Client: The target is a lipoprotein from Lentzea, possibly just one domain of it: MRLILCMAAALALSACGSAERATPEVASLQTSGSDSGATSAAPPSSEQPRERIDDTPEQAQARSKPYRDCMKANGVPFGKAEAAAMSSEEYKRIQPIAWEKCKHFFPLRAWEFDRNNPESMDFIHRVVECMRAAGAKVEEIPAAPGVDFNGYKFVGENPQFAEGKGMELSSRCEKESLNK

My starting design is this 63-residue minibinder: SEEEAISIVFFVIQKAEEEDLDIEEALDKVLREFGLEPYSREYFLIARYLKRLYPDFDFDFEF

This is the structural model for those sequences.
Amino acid sequence: MRLILCMAAALALSACGSAERATPEVASLQTSGSDSGATSAAPPSSEQPRERIDDTPEQAQARSKPYRDCMKANGVPFGKAEAAAMSSEEYKRIQPIAWEKCKHFFPLRAWEFDRNNPESMDFIHRVVECMRAAGAKVEEIPAAPGVDFNGYKFVGENPQFAEGKGMELSSRCEKESLNK
Amino acid sequence: SEEEAISIVFFVIQKAEEEDLDIEEALDKVLREFGLEPYSREYFLIARYLKRLYPDFDFDFEF
Repeated sequence: MRLILCMAAALALSACGSAERATPEVASLQTSGSDSGATSAAPPSSEQPRERIDDTPEQAQARSKPYRDCMKANGVPFGKAEAAAMSSEEYKRIQPIAWEKCKHFFPLRAWEFDRNNPESMDFIHRVVECMRAAGAKVEEIPAAPGVDFNGYKFVGENPQFAEGKGMELSSRCEKESLNK
Repeated sequence: SEEEAISIVFFVIQKAEEEDLDIEEALDKVLREFGLEPYSREYFLIARYLKRLYPDFDFDFEF
């Protein structure tokens, strides 16, 4: 109920590729002017971690901890009970403010997906071929303008990959594709 | 955007607690409300953020 009201708003208009990017859409949201940060030759990686496809759950949690700590310090809860108790209205008010302060800690997508990696589409192709060999109907999705990473998606009907099986296949094929 | 995906993740957590759902069921319901196809690029990203940002949930699969 709350989600429908909140998300049916203007955000859906700018949501083409909304989940795809760390950098391009953030840059689009920040088109209000050139900041000195853009010209400062700022080192990109010392504060911003990068995901790895072979992360264990513990490693993945450690990579997100600086971001989560910053967001918590700015009012965004990460405990299940606290998140469930916060009203949608309050979350919508505080989250954008916290995000602007903490987004430089948000982990970058694994390098194998990064559009700046000249080998990324070869990686995506291997993943898709692996998934197709298992019977999945999938297609590659090169990074669109303003999107920082390449990807893929299921297309058509894939009934045998319902109930988490598609995610299991995706995870396995990504890991197998790391070897070449 | 990343910010929008993170908001969706937060709403998945709320949905799961409100309706006492398995986290995967809550994910599917919330994404349908946003008109996102299962296992789209956005779906994978949101599911990945969910696992990385809310480690207290027990997932049946790896991302």

How does it sit?

Consultant: The structures and outcomes here are all computational predictions, and no change in binding is measured. The binder's first helix lays Ile6 against target Trp99 and Phe106, and Phe10 among target Pro77, Ala83, Met86 and Tyr91. Its third helix and adjoining loops reach target Phe149, Phe154 and Met167, while binder Arg52 forms salt bridges with target Glu51 and Asp55.

Client: The first round is p.Phe34Tyr/p.Glu42Leu. Binder Phe34 grazes target Leu3, and Glu42 has no lasting contact.

Consultant: The calculation has no real preference. Neither new residue holds on to the target, which probably explains it. The starting design stays.

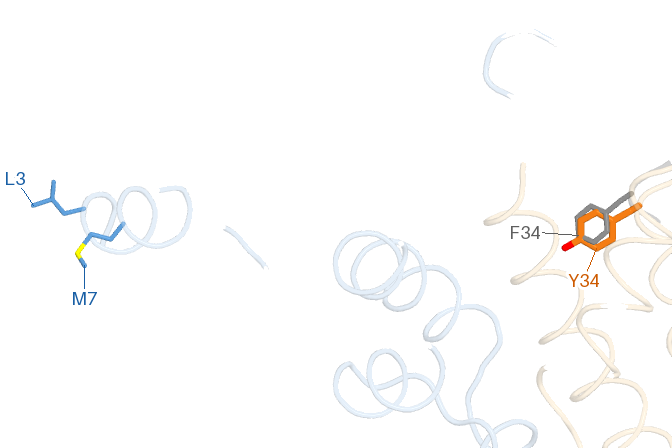
The p.Phe34Tyr site near target Leu3 and Met7, with the old side chain gray, the new one orange and target residues blue. Dashes in these pictures mark polar contacts in a single prediction; some don't hold up in repeat predictions, and the text doesn't count them.

Client: What about p.Gln14Tyr? That first-helix glutamine hydrogen-bonds to the backbone of target Ala83 and Met86.

Consultant: It is strongly disfavored, and the binder cannot be placed reliably. A rigid ring may be unable to reach those backbone groups as a flexible side chain does.

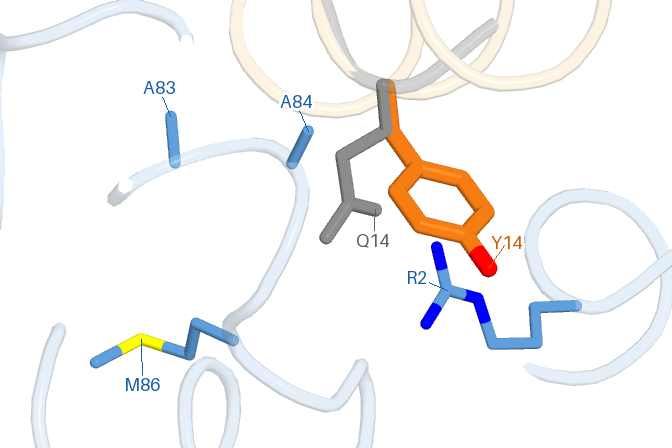
The p.Gln14Tyr variant laid onto the earlier pose, near target Ala83, Ala84 and Met86.

Client: And p.Phe11His/p.Val30Leu? Binder Phe11 rests against target Tyr91; Val30, in the second helix, has no regular target partner.

Consultant: The calculation disfavors the pair, and the binding arrangement becomes uncertain. Histidine may be too polar beside Tyr91, or leucine may disturb the binder's own packing.

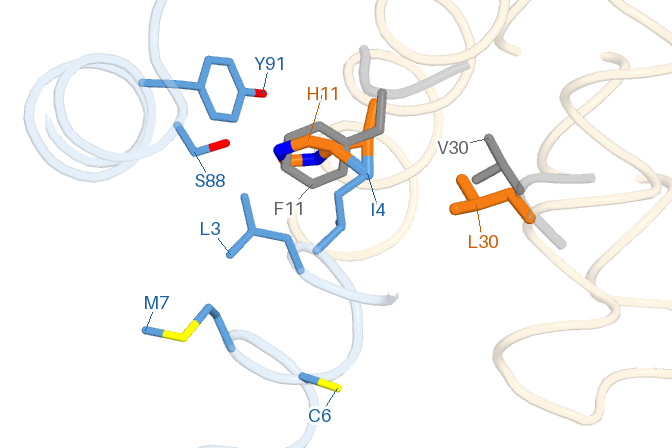
The p.Phe11His/p.Val30Leu sites, with target Leu3, Met7, Ser88 and Tyr91.

Client: How does p.Gln14Lys fare, replacing the glutamine that bonds to target Ala83 and Met86?

Consultant: This mutation is favored and gives the best design so far. Lys14 hydrogen-bonds to the backbone of target Ala84 and Met86, and binder Arg48 gains a bond to target Ser170. A long, flexible hydrogen-bond donor seems to suit those backbone carbonyls.

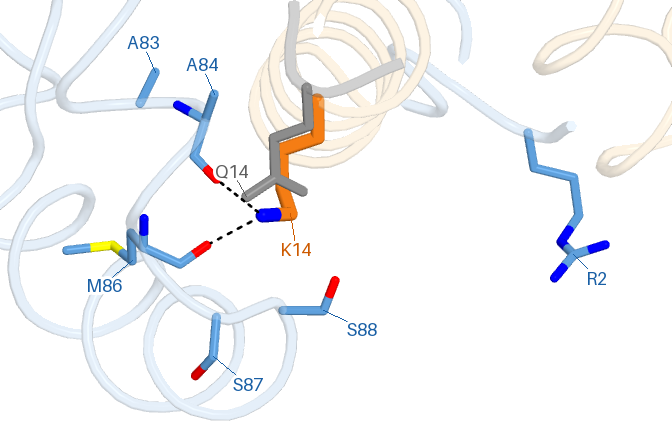
The p.Gln14Lys site beside target Ala83, Ala84 and Met86.

Client: On that background comes p.Phe10Leu, at the ring nestled among target Pro77, Ala83, Met86 and Tyr91.

Consultant: That is heavily disfavored, with no dependable placement. Leucine is hydrophobic too, but probably lacks the size and flat face to fill this pocket.

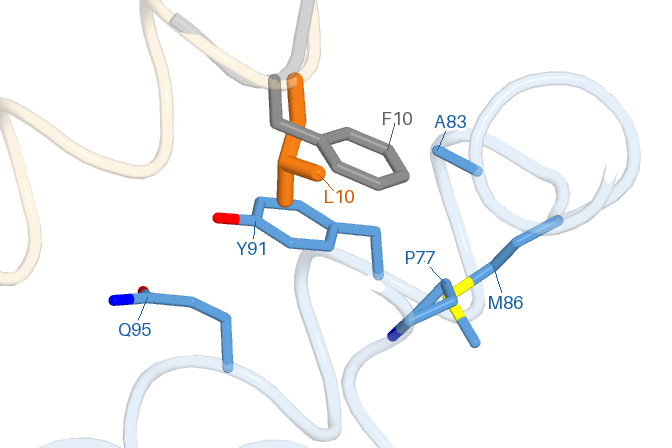
The p.Phe10Leu variant laid onto the earlier pose, among target Pro77, Ala83, Met86 and Tyr91.

Client: Next is p.Glu3Arg/p.Tyr39Gly. Binder Glu3 touches target Gln95 and Trp99, near the like-charged Glu100. The binder's loop residue Tyr39 lies against target Phe154, pairs with its backbone and bonds to the backbone of Phe161.

Consultant: They are neither favored nor disfavored, so they are not kept. Arg3 hydrogen-bonds to Gln95 and touches Pro96 and Trp99, while Gly39 retains only the backbone pairing. Gains and losses may cancel.

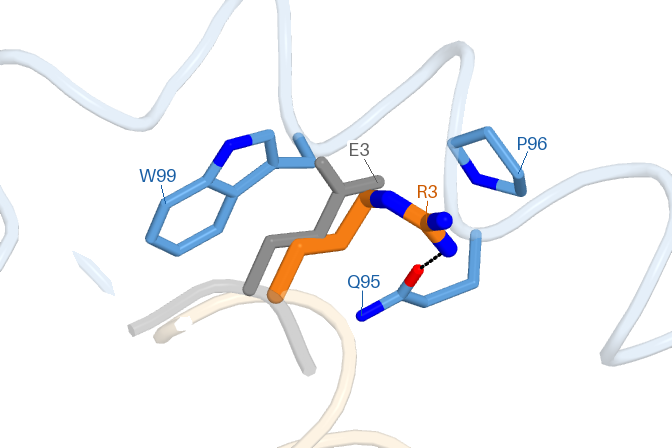
The p.Glu3Arg site by target Gln95, Pro96 and Trp99.

Client: What of p.Ser1Thr/p.Glu3Thr? Binder Ser1 is free of the target, and Glu3 again lies along target Gln95 and Trp99.

Consultant: The calculation disfavors them. Thr1 stays free, and Thr3 bonds to Gln95 and touches Trp99. Binder Arg48 trades its bond to target Ser170 for a salt bridge with Glu51. These contacts offer no clear explanation.

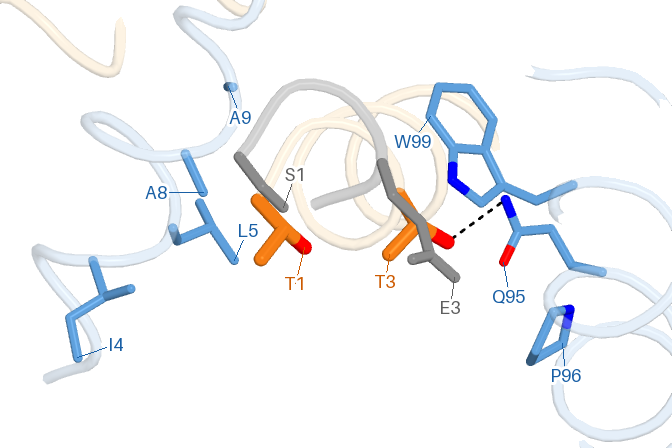
The p.Ser1Thr/p.Glu3Thr sites, with target Gln95, Pro96 and Trp99.

Client: Then p.Ile6Trp/p.Phe61His. Binder Ile6 meets target Trp99 and Phe106, and Phe61, in the tail, meets target Gly164, Met167 and Glu168.

Consultant: This pair is strongly disfavored, leaving the binder's position unresolved. Tryptophan could crowd its aromatic neighbors, or histidine could weaken the tail's nonpolar contact; the two effects cannot be separated.

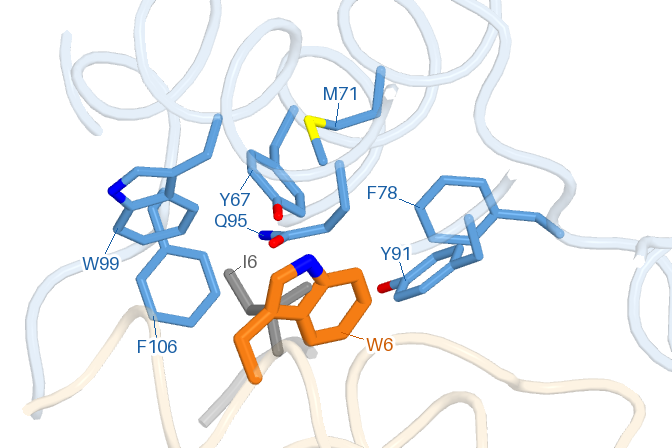
The p.Ile6Trp site among target Tyr67, Tyr91, Trp99 and Phe106.

Client: How about p.Glu24Gln/p.Arg41Leu? Binder Glu24 makes no steady contact, while Arg41, in the third helix, leans on target Phe149.

Consultant: The result is disfavored. Gln24 remains unengaged, Leu41 touches target Lys153 instead, and binder Arg48 loses its bond to target Ser170. Losing arginine's reach may contribute.

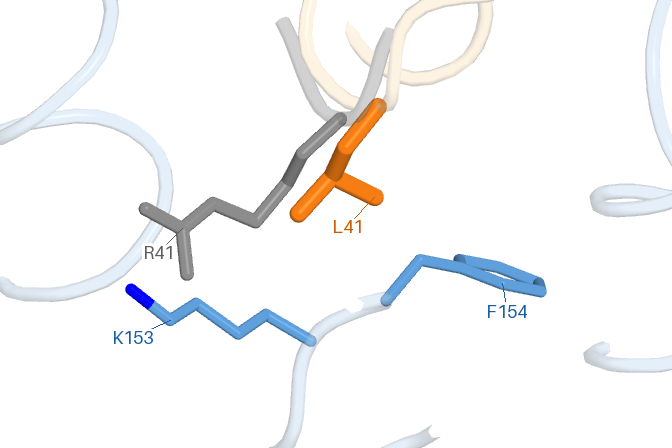
The p.Arg41Leu site near target Lys153 and Phe154, with the old binder laid onto the new pose.

Client: Now p.Ala5Leu/p.Tyr39Leu. Binder Ala5 has no stable target contact; Tyr39 has its ring against target Phe154 and hydrogen bonds to the backbone of Phe154 and Phe161.

Consultant: The calculation favors this by a wide margin, making it the best design so far. Leu39 stays against Phe154 without those bonds, binder Arg41 gains one to the backbone of target Phe149, and Leu5 makes no lasting contact. Leucine may fit Phe154 more comfortably, or Leu5 may steady the first helix, but neither is tested alone.

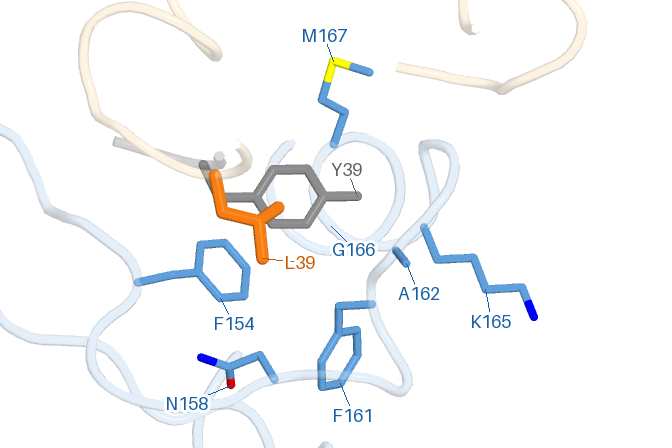
The p.Tyr39Leu site beside target Phe154, Phe161 and Met167.

Client: With both leucines kept, what does p.Ile6Asp do at the contact with target Trp99 and Phe106?

Consultant: It is sharply disfavored. Asp6 hydrogen-bonds to target Tyr67, Tyr91 and Gln95 but leaves Trp99 and Phe106. Those bonds probably cannot repay the cost of burying a charge and giving up hydrophobic contact.

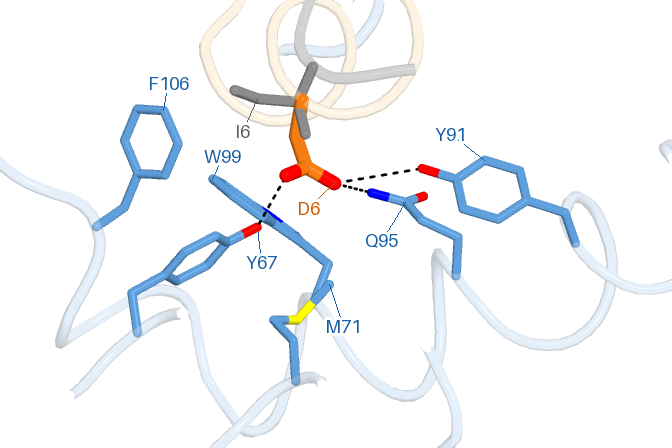
The p.Ile6Asp site among target Tyr67, Tyr91, Gln95, Trp99 and Phe106.

Client: And p.Glu33Leu, at a second-helix position that does not engage the target?

Consultant: The calculation is essentially indifferent, and Glu33 stays. Leucine finds no partner either, so its hydrophobic surface presumably adds nothing.

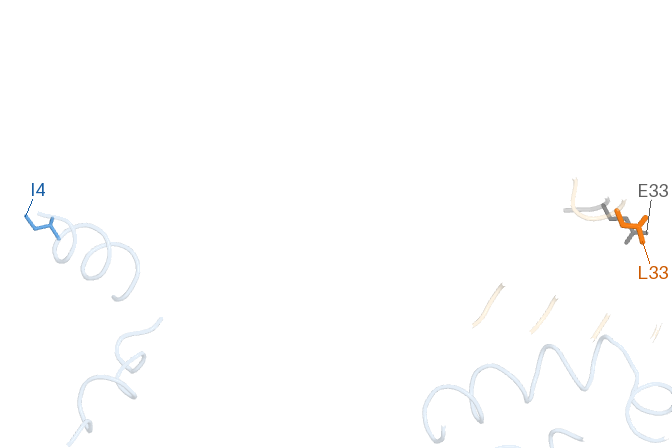
The p.Glu33Leu site, with target Ile4.

Client: Consider p.Arg41Leu/p.Tyr43Trp. Binder Arg41 now touches target Ile141 and Phe149, bonding to the latter's backbone, and Tyr43 touches target Met167.

Consultant: Together they are disfavored. Trp43 keeps Met167, but Leu41 keeps only Ile141. Both rounds containing Leu41 fall behind, which suggests arginine is useful here, though each includes another mutation.

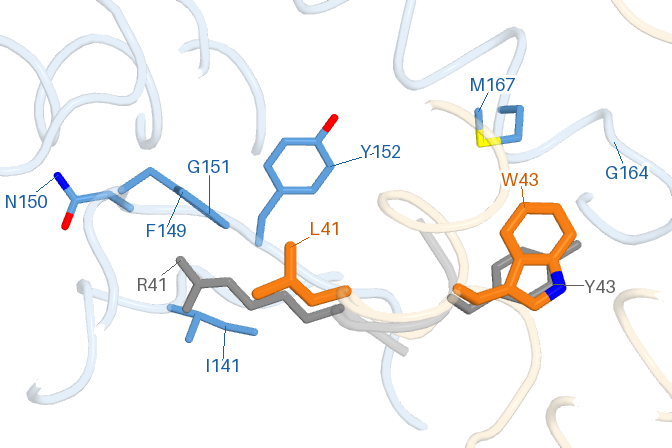
The p.Arg41Leu/p.Tyr43Trp sites near target Ile141, Phe149 and Met167.

Client: What about p.Tyr43Asp/p.Leu53Tyr? Binder Tyr43 sits against target Met167, and Leu53, ending the third helix, against target Tyr67 and Phe106.

Consultant: The calculation disfavors this combination. Asp43 lets go of the target, while Tyr53 adds target Ser64, Arg68 and Phe78. The binder shifts, losing Leu39's contact with target Phe154 and Arg41's bond to Phe149. The larger ring may gain locally at the expense of the overall fit.

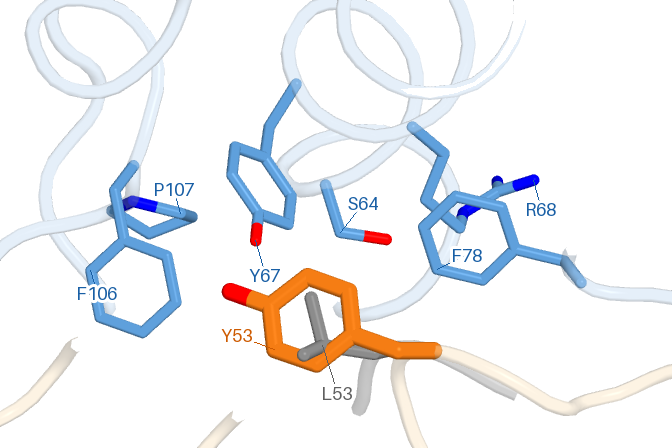
The p.Leu53Tyr site among target Ser64, Tyr67, Arg68, Phe78 and Phe106.

Client: And p.Glu2Met/p.Phe44Arg? Binder Glu2 lies on target Trp99 and Phe106, and Phe44 on target Phe154, Gly166, Met167 and Ser170.

Consultant: These are favored and carried forward. Met2 keeps both aromatic partners, adds target Phe149 and pairs with the backbone of Gly146. Arg44 still touches Phe154 and Met167 and bonds to the backbone of target Tyr152, although binder Tyr43 leaves Met167. Methionine plausibly suits the aromatic patch, while arginine combines a nonpolar stem with a donor tip. Either could account for the gain.

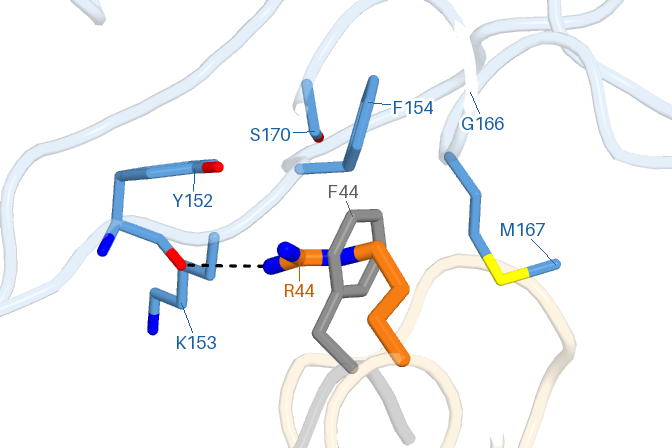
The p.Phe44Arg site beside target Tyr152, Phe154 and Met167.

Client: Which design is best overall?

Consultant: The one carrying p.Glu2Met/p.Ala5Leu/p.Gln14Lys/p.Tyr39Leu/p.Phe44Arg, strongly favored over the start and with a confidently modelled interface: SMEELISIVFFVIKKAEEEDLDIEEALDKVLREFGLEPLSREYRLIARYLKRLYPDFDFDFEF

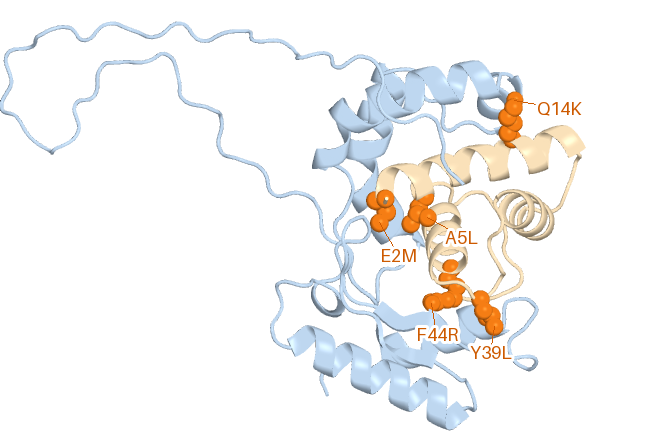
The whole final complex, with the target pale blue, the binder pale orange and side chains that differ from the start as orange spheres.

Client: So what does this target want from a binder?

Consultant: The predictions favor a hydrophobic first-helix face, with Phe10 in the pocket by target Met86 and Tyr91, and Ile6 against target Trp99 and Phe106. They also favor a flexible donor, Lys14, for the backbone of target Ala84 and Met86. Those preferences rest on single mutations.

Paired mutations give softer support to Met2 at the aromatic patch, Phe11 by target Tyr91, Leu39 against target Phe154 alongside Leu5 in the first helix, and Arg41 and Arg44 bonding to the target backbone at Phe149 and Tyr152. Binder Arg52 retains its salt bridges to target Glu51 and Asp55, but is never varied.

The predictions argue against shrinking binder position 10 to leucine, burying an acid at 6 or placing a bulky ring at 14, and more tentatively against tryptophan at 6, leucine at 41 or tyrosine at 53. Extra hydrogen bonds or contacts are no guarantee of better predicted binding when they displace the hydrophobic anchors.